Scientist: What is the target, and where does the binder sit on it?

Colleague: It is an armadillo repeat-containing protein from Aegilops tauschii subsp. strangulata, possibly just one domain of it. The site is a mostly helical, largely hydrophobic surface near the start of the chain.

Scientist: The target sequence is: MKDLLSSALVEYVIHVLDPANASVITQCGGIPLVVQCLSSPVKNTVNYALGALYYLCNPSTKNEILKPDVHRIIRDYSAAGAVNSSFSNLANAFLDKHVNS

The starting design, an 81-residue minibinder, is: SPLTPGQKAKLEKTKKKARKFLELVKKVPVPGKAGEVKRMVEDIERMVDRAENMRDLILAAYKAVKLYNFVEKALEEAEAQ

Backbone model:
């Protein structure tokens, strides 16, 4: 139930999210929810979470998001292109924008 | 400016996502807090139904995240007892 609830919310969030409104989602405590969804077993939830983190990550939120365990999870998705190319593409986009730039 | 057909389609698709979340919340039994959760859901449902643009749905999303965090905390408290 928690996995289905968080998945549905993150899907809604990604449909409203853009650079101008990322601070609204951050102020309401949405980052821990999105980070939690990176490990979700529900199909497509990882895609939604990676897509949301792309917009939520900025100089003021970077340290909250990129704790060592989260950084490693994202790098693992980046390296797993043979397993899931969508996760790998979204993880690489995140790393290119926020880590390797 | 008036919404383009594409913007209207995105607005309606986004409302559908919001409603999906709210319907799932309604199925979660929250001991001792069911009345408050019901009122929060109804408030967000009205915001979504009345929304005329994406800014309105961003404001509804803010409240949806608050609702999720409230439910999560209430369930954690119930499990600790």
């Amino acid at each position: 139930m928690k996995d289905l609830l968080s998945s549905a919310l993150v899907e809604y969030v990604i449909h409203v999210l853009d650079p101008a409104n990322a601070s609204v989602i951050t102020q309401c405590g949405g980052i821990p929810l999105v980070v939690q969804c990176l490990s979700s077993p529900v199909k497509n939830t990882v895609n939604y979470a990676l897509g949301a983190l792309y917009y939520l990550c900025n100089p003021s939120t970077k340290n909250e998001i990129l704790k060592p365990d989260v950084h490693r999870i994202i790098r693992d998705y980046s390296a797993a292109g043979a397993v899931n190319s969508s996760f790998s593409n979204l993880a690489n986009a995140f790393l290119d924008k926020h880590v390797n730039s | 400016s008036p919404l383009t057909p594409g913007q209207k389609a995105k607005l309606e698709k986004t409302k559908k996502k919001a409603r999906k979340f709210l319907e799932l919340v309604k199925k979660v039994p929250v001991p001792g807090k069911a009345g408050e959760v019901k009122r929060m859901v109804e408030d967000i449902e009205r915001m979504v139904d009345r929304a005329e643009n994406m800014r309105d749905l961003i404001l509804a999303a803010y409240k949806a995240v608050k609702l999720y965090n409230f439910v999560e905390k209430a369930l954690e408290e119930a499990e600790a007892q």

How do they meet?

Colleague: Binder helices 1 and 3 cover target L5, L9, Y12, H15 and V16, with salt bridges to target K2 and E11. All the structures and outcomes we discuss are computed predictions, plausible but unverified by measurement.

Scientist: True or false: with K17L and V65I, the binder no longer binds as well as the starting design.

Colleague: False; it is predicted to bind better, and becomes the current lead. In helix 1, binder L17 gives up lysine's salt bridge but still lies against target E11, Y12 and H15. In helix 3, binder I65 reaches beyond target L9 to V13, I25, C28 and G30. The added hydrophobic packing probably outweighs the lost charge pair, though neither edit is isolated.

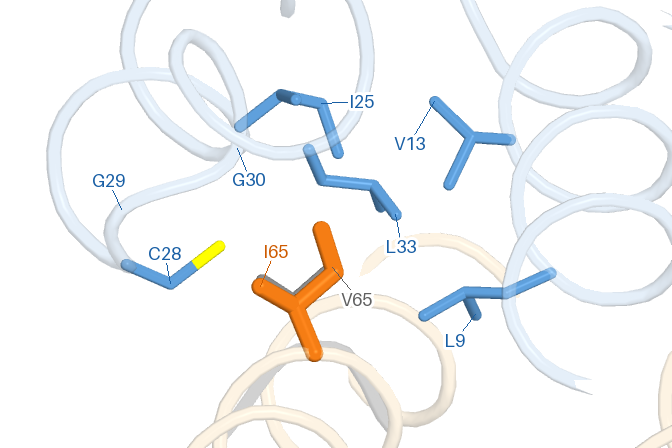
V65I near target L9, V13, I25, C28 and G30, with the old side chain gray, the new one orange and target residues blue. Each close-up shows one of several predicted models, with close polar atoms joined by dashes; a bond that most other predictions lack is treated as absent in the text.

Scientist: How does the K13E and A60P variant compare with the current lead in affinity?

Colleague: Its predicted affinity falls short. Binder K13 rests on target H15, which glutamate hardly reaches. Binder position 60 only grazes target Y12 either way, but proline lacks a backbone amide hydrogen and may disturb helix 3.

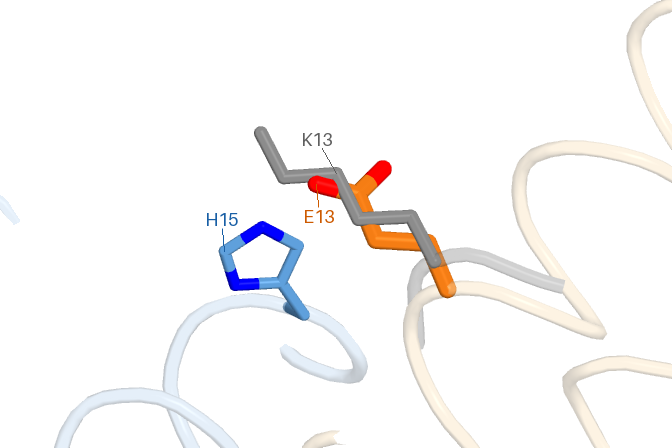
K13E beside target H15.

Scientist: Will L17N and V28I let the binder engage the target more strongly?

Colleague: No, much less strongly, by the prediction. Binder N17 gains a hydrogen bond to target H15, but of leucine's packing partners it keeps only Y12. The binder's loop residue 28 still touches target M1 and L5, so losing leucine's nonpolar surface seems the likelier cause.

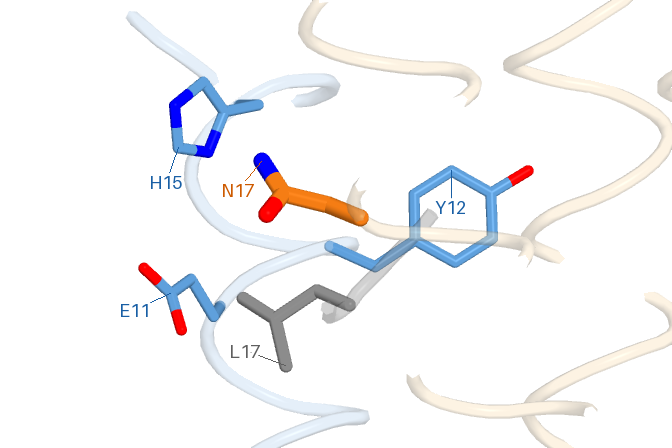
L17N with target E11, Y12 and H15.

Scientist: Pick the word for binding with T14G and Y62F: stronger or weaker?

Colleague: Weaker, as modelled. Binder G14 exchanges packing against target Y12 for a backbone hydrogen bond to H15, and glycine's flexibility may loosen helix 1. Without its hydroxyl, binder residue 62 keeps target C28 but loses V24 and Q27. Either edit could be responsible.

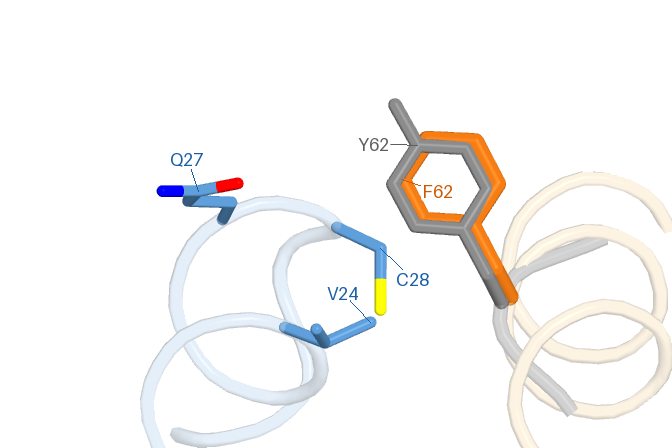
Y62F with target V24, Q27 and C28.

Scientist: Do K13Y and Y62K weaken or strengthen the binder's grip?

Colleague: They strengthen the predicted grip, and both carry into the current lead. Binder Y13 lies against target H15 as lysine did, and an aromatic ring may suit histidine better. Binder K62 loses target Q27 but retains V24 and C28, presumably through its hydrocarbon stem. The contacts alone do not explain the gain.

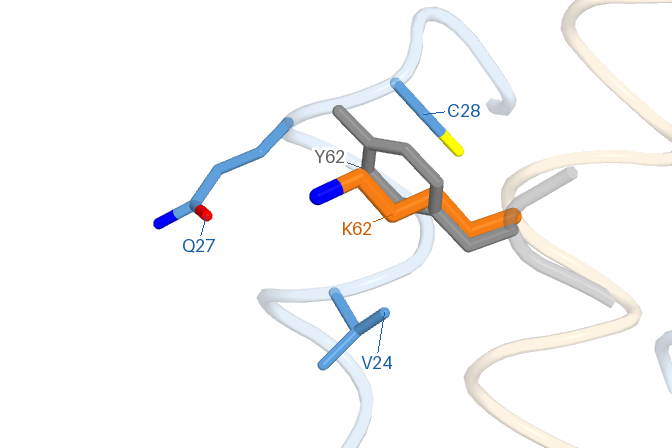
Y62K with target V24, Q27 and C28.

Scientist: Evaluate T14D with Y68L against the current lead.

Colleague: That variant probably underperforms it by a wide margin. Binder Y68, in helix 3, spans target L5, S6, L9 and L33 and hydrogen-bonds to Q36; leucine keeps only L5 and L9. Binder residue 14 moves from target Y12 to H15 and V16, bringing a charge beside a nonpolar side chain. Both changes look costly.

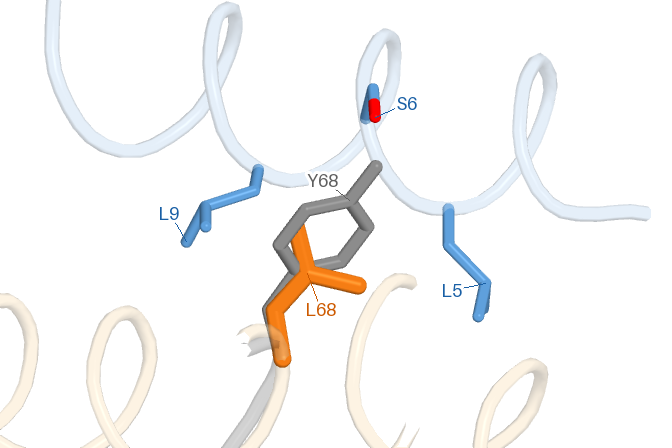
Y68L near target L5, S6 and L9, with the old binder laid onto the new pose.

Scientist: True or false: with K27H and I65F, the binder no longer binds as well as the current lead.

Colleague: True, it is expected to bind less well. Binder position 27 has no lasting target contact in either form. Binder F65 adds target L33 to isoleucine's contacts, but binder F21 loses target L5, and binder Y68 loses its hydrogen bond to target Q36. The larger ring may displace its neighbours.

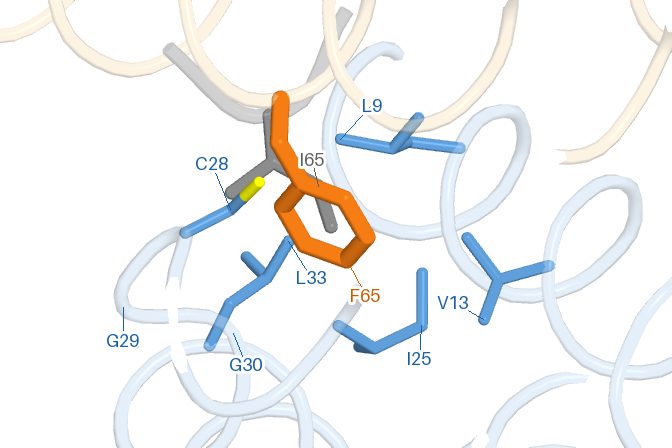
I65F among target L9, V13, I25, C28, G30 and L33.

Scientist: How does affinity with I58L and A60I compare with the current lead?

Colleague: It is predicted to be higher, so this variant takes over. Binder L58 trades target V16 for I25 while keeping N21 and V24, and binder L57 picks up target V16. Binder I60 settles against target Y12, which alanine only brushed, although binder A61 loses its backbone hydrogen bond there. Together the edits seem to improve helix 3's hydrophobic fit.

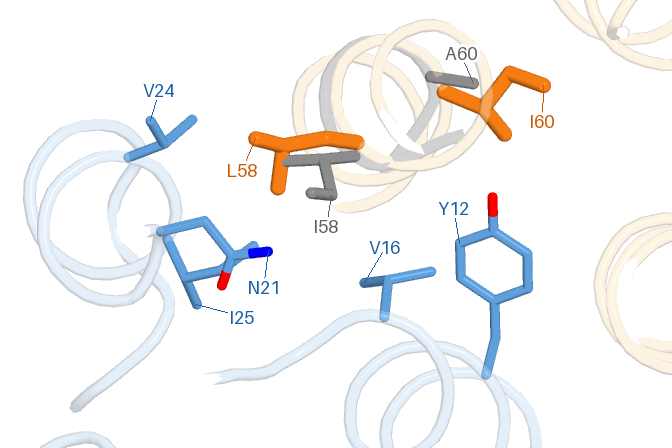
I58L and A60I with target Y12, V16, N21, V24 and I25.

Scientist: Will A61F and N69T make the binder engage more strongly?

Colleague: No, the computed binding is far weaker. Binder A61 touches only target Y12, whereas phenylalanine also reaches target V13, L17, C37 and T45. Binder residue 69 goes from skimming target C28 and G29 to meeting P41. The pose shifts, and binder L58 and K62 both lose target V24. I suspect the ring pries helix 3 out of place.

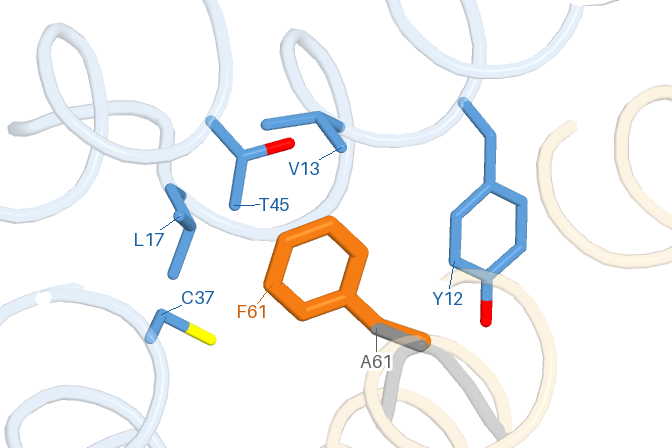
A61F near target Y12, V13, L17, C37 and T45, with the old binder laid onto the new pose.

Scientist: Stronger or weaker with L17Y and V28S?

Colleague: Weaker, in the prediction. Binder Y17 meets target E11, Y12 and H15 just as leucine does, so its bulk wins no new partner. In the loop, binder S28 keeps target M1 but loses L5, plausibly because small, polar serine covers leucine poorly.

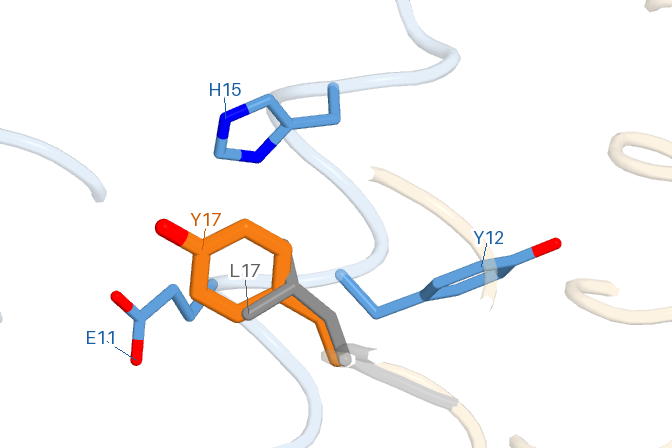
L17Y with target E11, Y12 and H15.

Scientist: Do T14M and F21Y loosen or tighten the grip?

Colleague: Neither; the modelled grip is essentially unchanged, and the current lead stays. Binder M14 adds target H15 to Y12, while binder Y21 keeps target L5 and L9 but loses A8. Binder Y13 gains a hydrogen bond to target E11, and binder L17 loses target H15. Gains and losses may simply cancel.

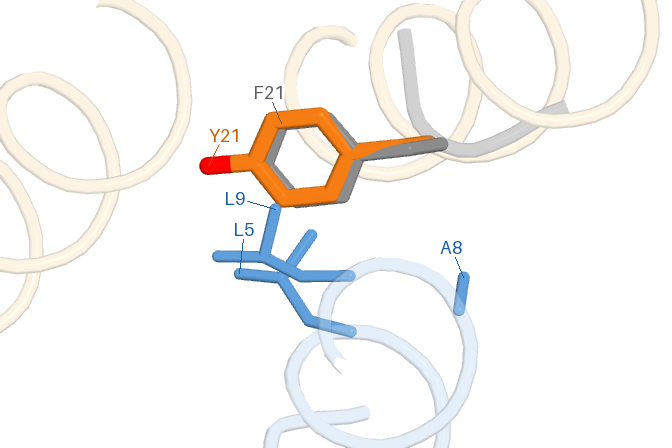
F21Y with target L5, A8 and L9.

Scientist: Assess L17I with A64P against the current lead.

Colleague: It probably does far worse. Binder I17 keeps target E11, Y12 and H15, and binder P64, like alanine, scarcely meets target L9. Yet binder L57, I60 and K62 lose target V16, Y12 and V24, respectively. That pattern suggests proline distorts helix 3, though isoleucine may contribute.

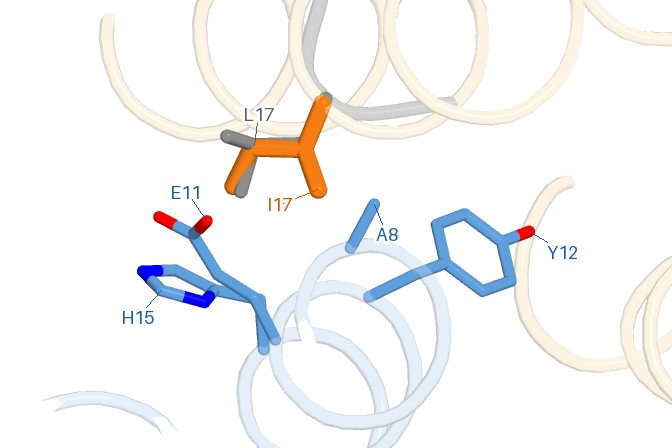
L17I with target A8, E11, Y12 and H15.

Scientist: True or false: L58E with K66R binds less well than the current lead.

Colleague: True, according to the prediction. Binder E58 holds on to target N21 but loses V24 and I25, nonpolar residues unlikely to welcome a carboxylate. Binder position 66 stays at the fringe of target C28 with either side chain.

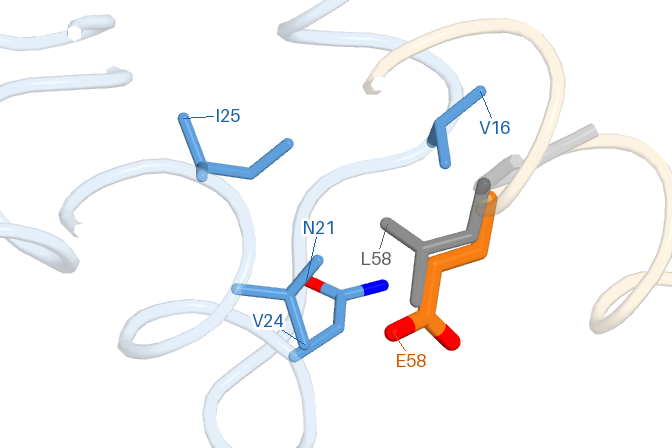
L58E with target V16, N21, V24 and I25.

Scientist: Where does the L17F and E76F variant stand in affinity?

Colleague: It is computed to fall below the current lead. Binder F17 retains target E11, Y12 and H15, and binder position 76, late in helix 3, makes no consistent contact before or after. The contacts leave this decline unexplained.

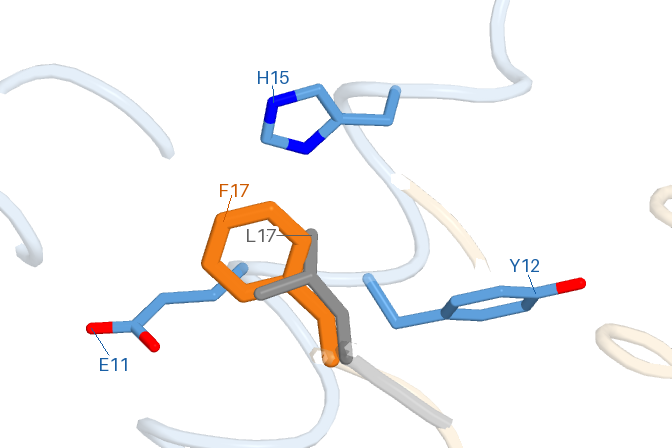
L17F with target E11, Y12 and H15.

Scientist: Will V25Y and A61H give stronger engagement?

Colleague: No, weaker engagement is predicted. Binder Y25 touches target L5 as valine does. Binder H61 reaches past target Y12 to V13 and T45, hydrogen-bonding to the latter, but the binder shifts and its L58 leaves target N21 and V24. As with phenylalanine, the inference is that this position has little room.

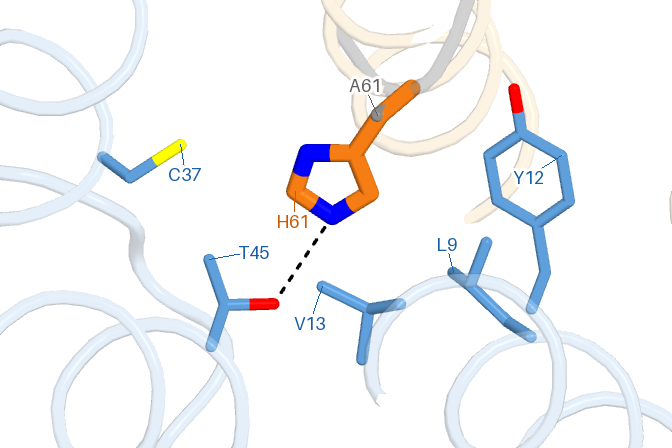
A61H near target L9, Y12, V13, C37 and T45, with the old binder laid onto the new pose.

Scientist: Which word fits binding with L17Y and I60V, stronger or weaker?

Colleague: Weaker, as computed. Binder Y17 keeps leucine's partners, and binder V60 still meets target Y12. However, binder L57 loses target V16, and binder I65 loses target G30. The shorter valine may seat helix 3 less snugly, but the tyrosine could also be to blame.

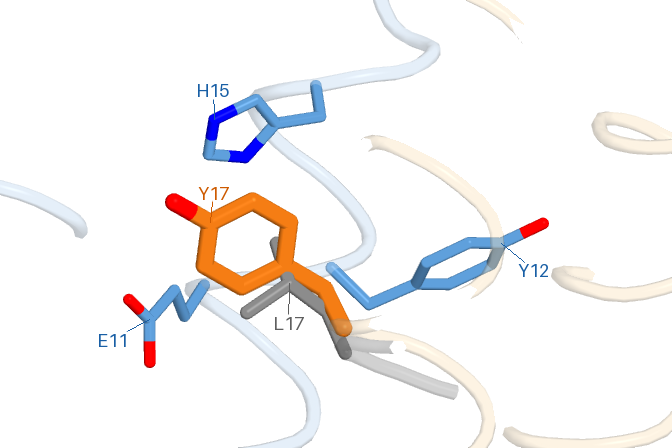
L17Y beside target E11, Y12 and H15.

Scientist: Do F21L and I65R weaken or strengthen the hold on the target?

Colleague: They greatly weaken the predicted hold. Binder L21 keeps target A8 and L9 but loses L5. Binder R65 leaves target I25, C28 and G30 for L33 and a hydrogen bond to Q36, the very contacts binder Y68 now loses. Arginine seems to abandon a nonpolar patch and compete with its neighbour.

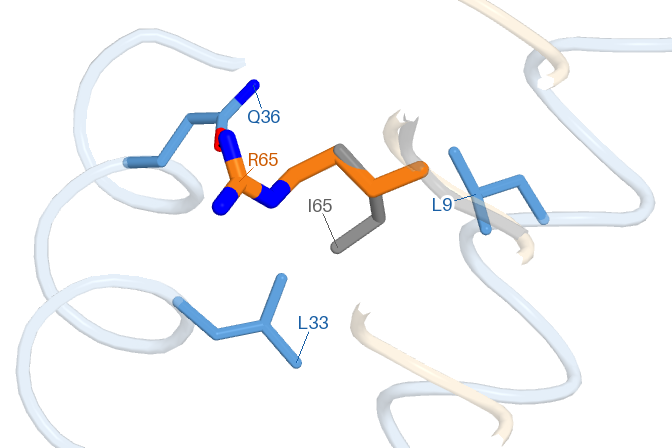
I65R near target L9, L33 and Q36, with the old binder laid onto the new pose.

Scientist: Evaluate Y13L with A64V against the current lead.

Colleague: It probably underperforms. Binder V64 meets target L9 and Y12, where alanine only skims L9, but binder L13 nearly loses target H15, and binder L57 loses target V16. Poorer coverage of the histidine may matter, as may valine's lower preference for helices.

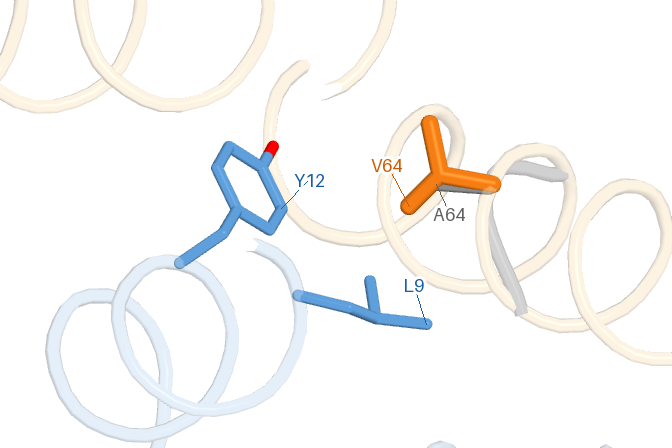
A64V with target L9 and Y12.

Scientist: Which design is best overall?

Colleague: The one carrying K13Y, K17L, I58L, A60I, Y62K and V65I. It is predicted to bind far better than the start, with a confidently modelled interface. Its sequence is: SPLTPGQKAKLEYTKKLARKFLELVKKVPVPGKAGEVKRMVEDIERMVDRAENMRDLLLIAKKAIKLYNFVEKALEEAEAQ

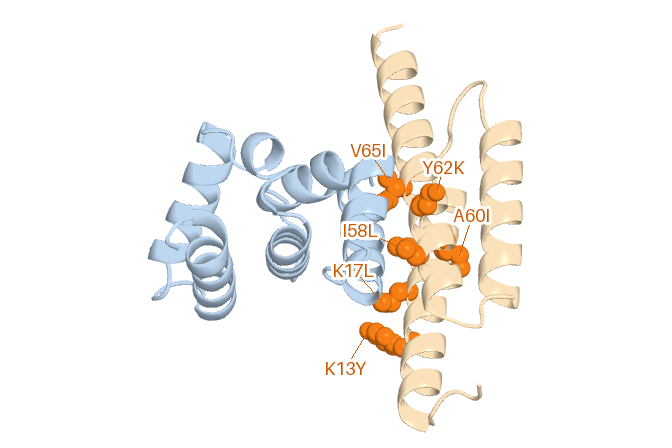
The whole final complex, with the target pale blue, the binder pale orange and side chains that differ from the start as orange spheres.

Scientist: What does this target want from a binder?

Colleague: The predictions favor closely fitted, mostly nonpolar side chains, though the paired edits make each preference an inference. On binder helix 1, they favor tyrosine at 13 against target H15, leucine at 17 across target E11, Y12 and H15, and an aromatic ring at 21 over target L5 and L9.

On binder helix 3, they favor leucine at 58 by target V24 and I25, isoleucine at 60 on target Y12, and isoleucine at 65 by target I25, C28 and G30. Binder 61 should stay small, 62 should reach target V24, and 68 should keep the tyrosine that spans target L5 to Q36. Binder K20 and E72 retain salt bridges to target E11 and K2, though no variant tests them.

The predictions disfavor proline or glycine within the binder's helices, charge at 14, 58 or 65, and rings at 17, 61 or 65. A new contact appears to be worth little when it displaces those around it.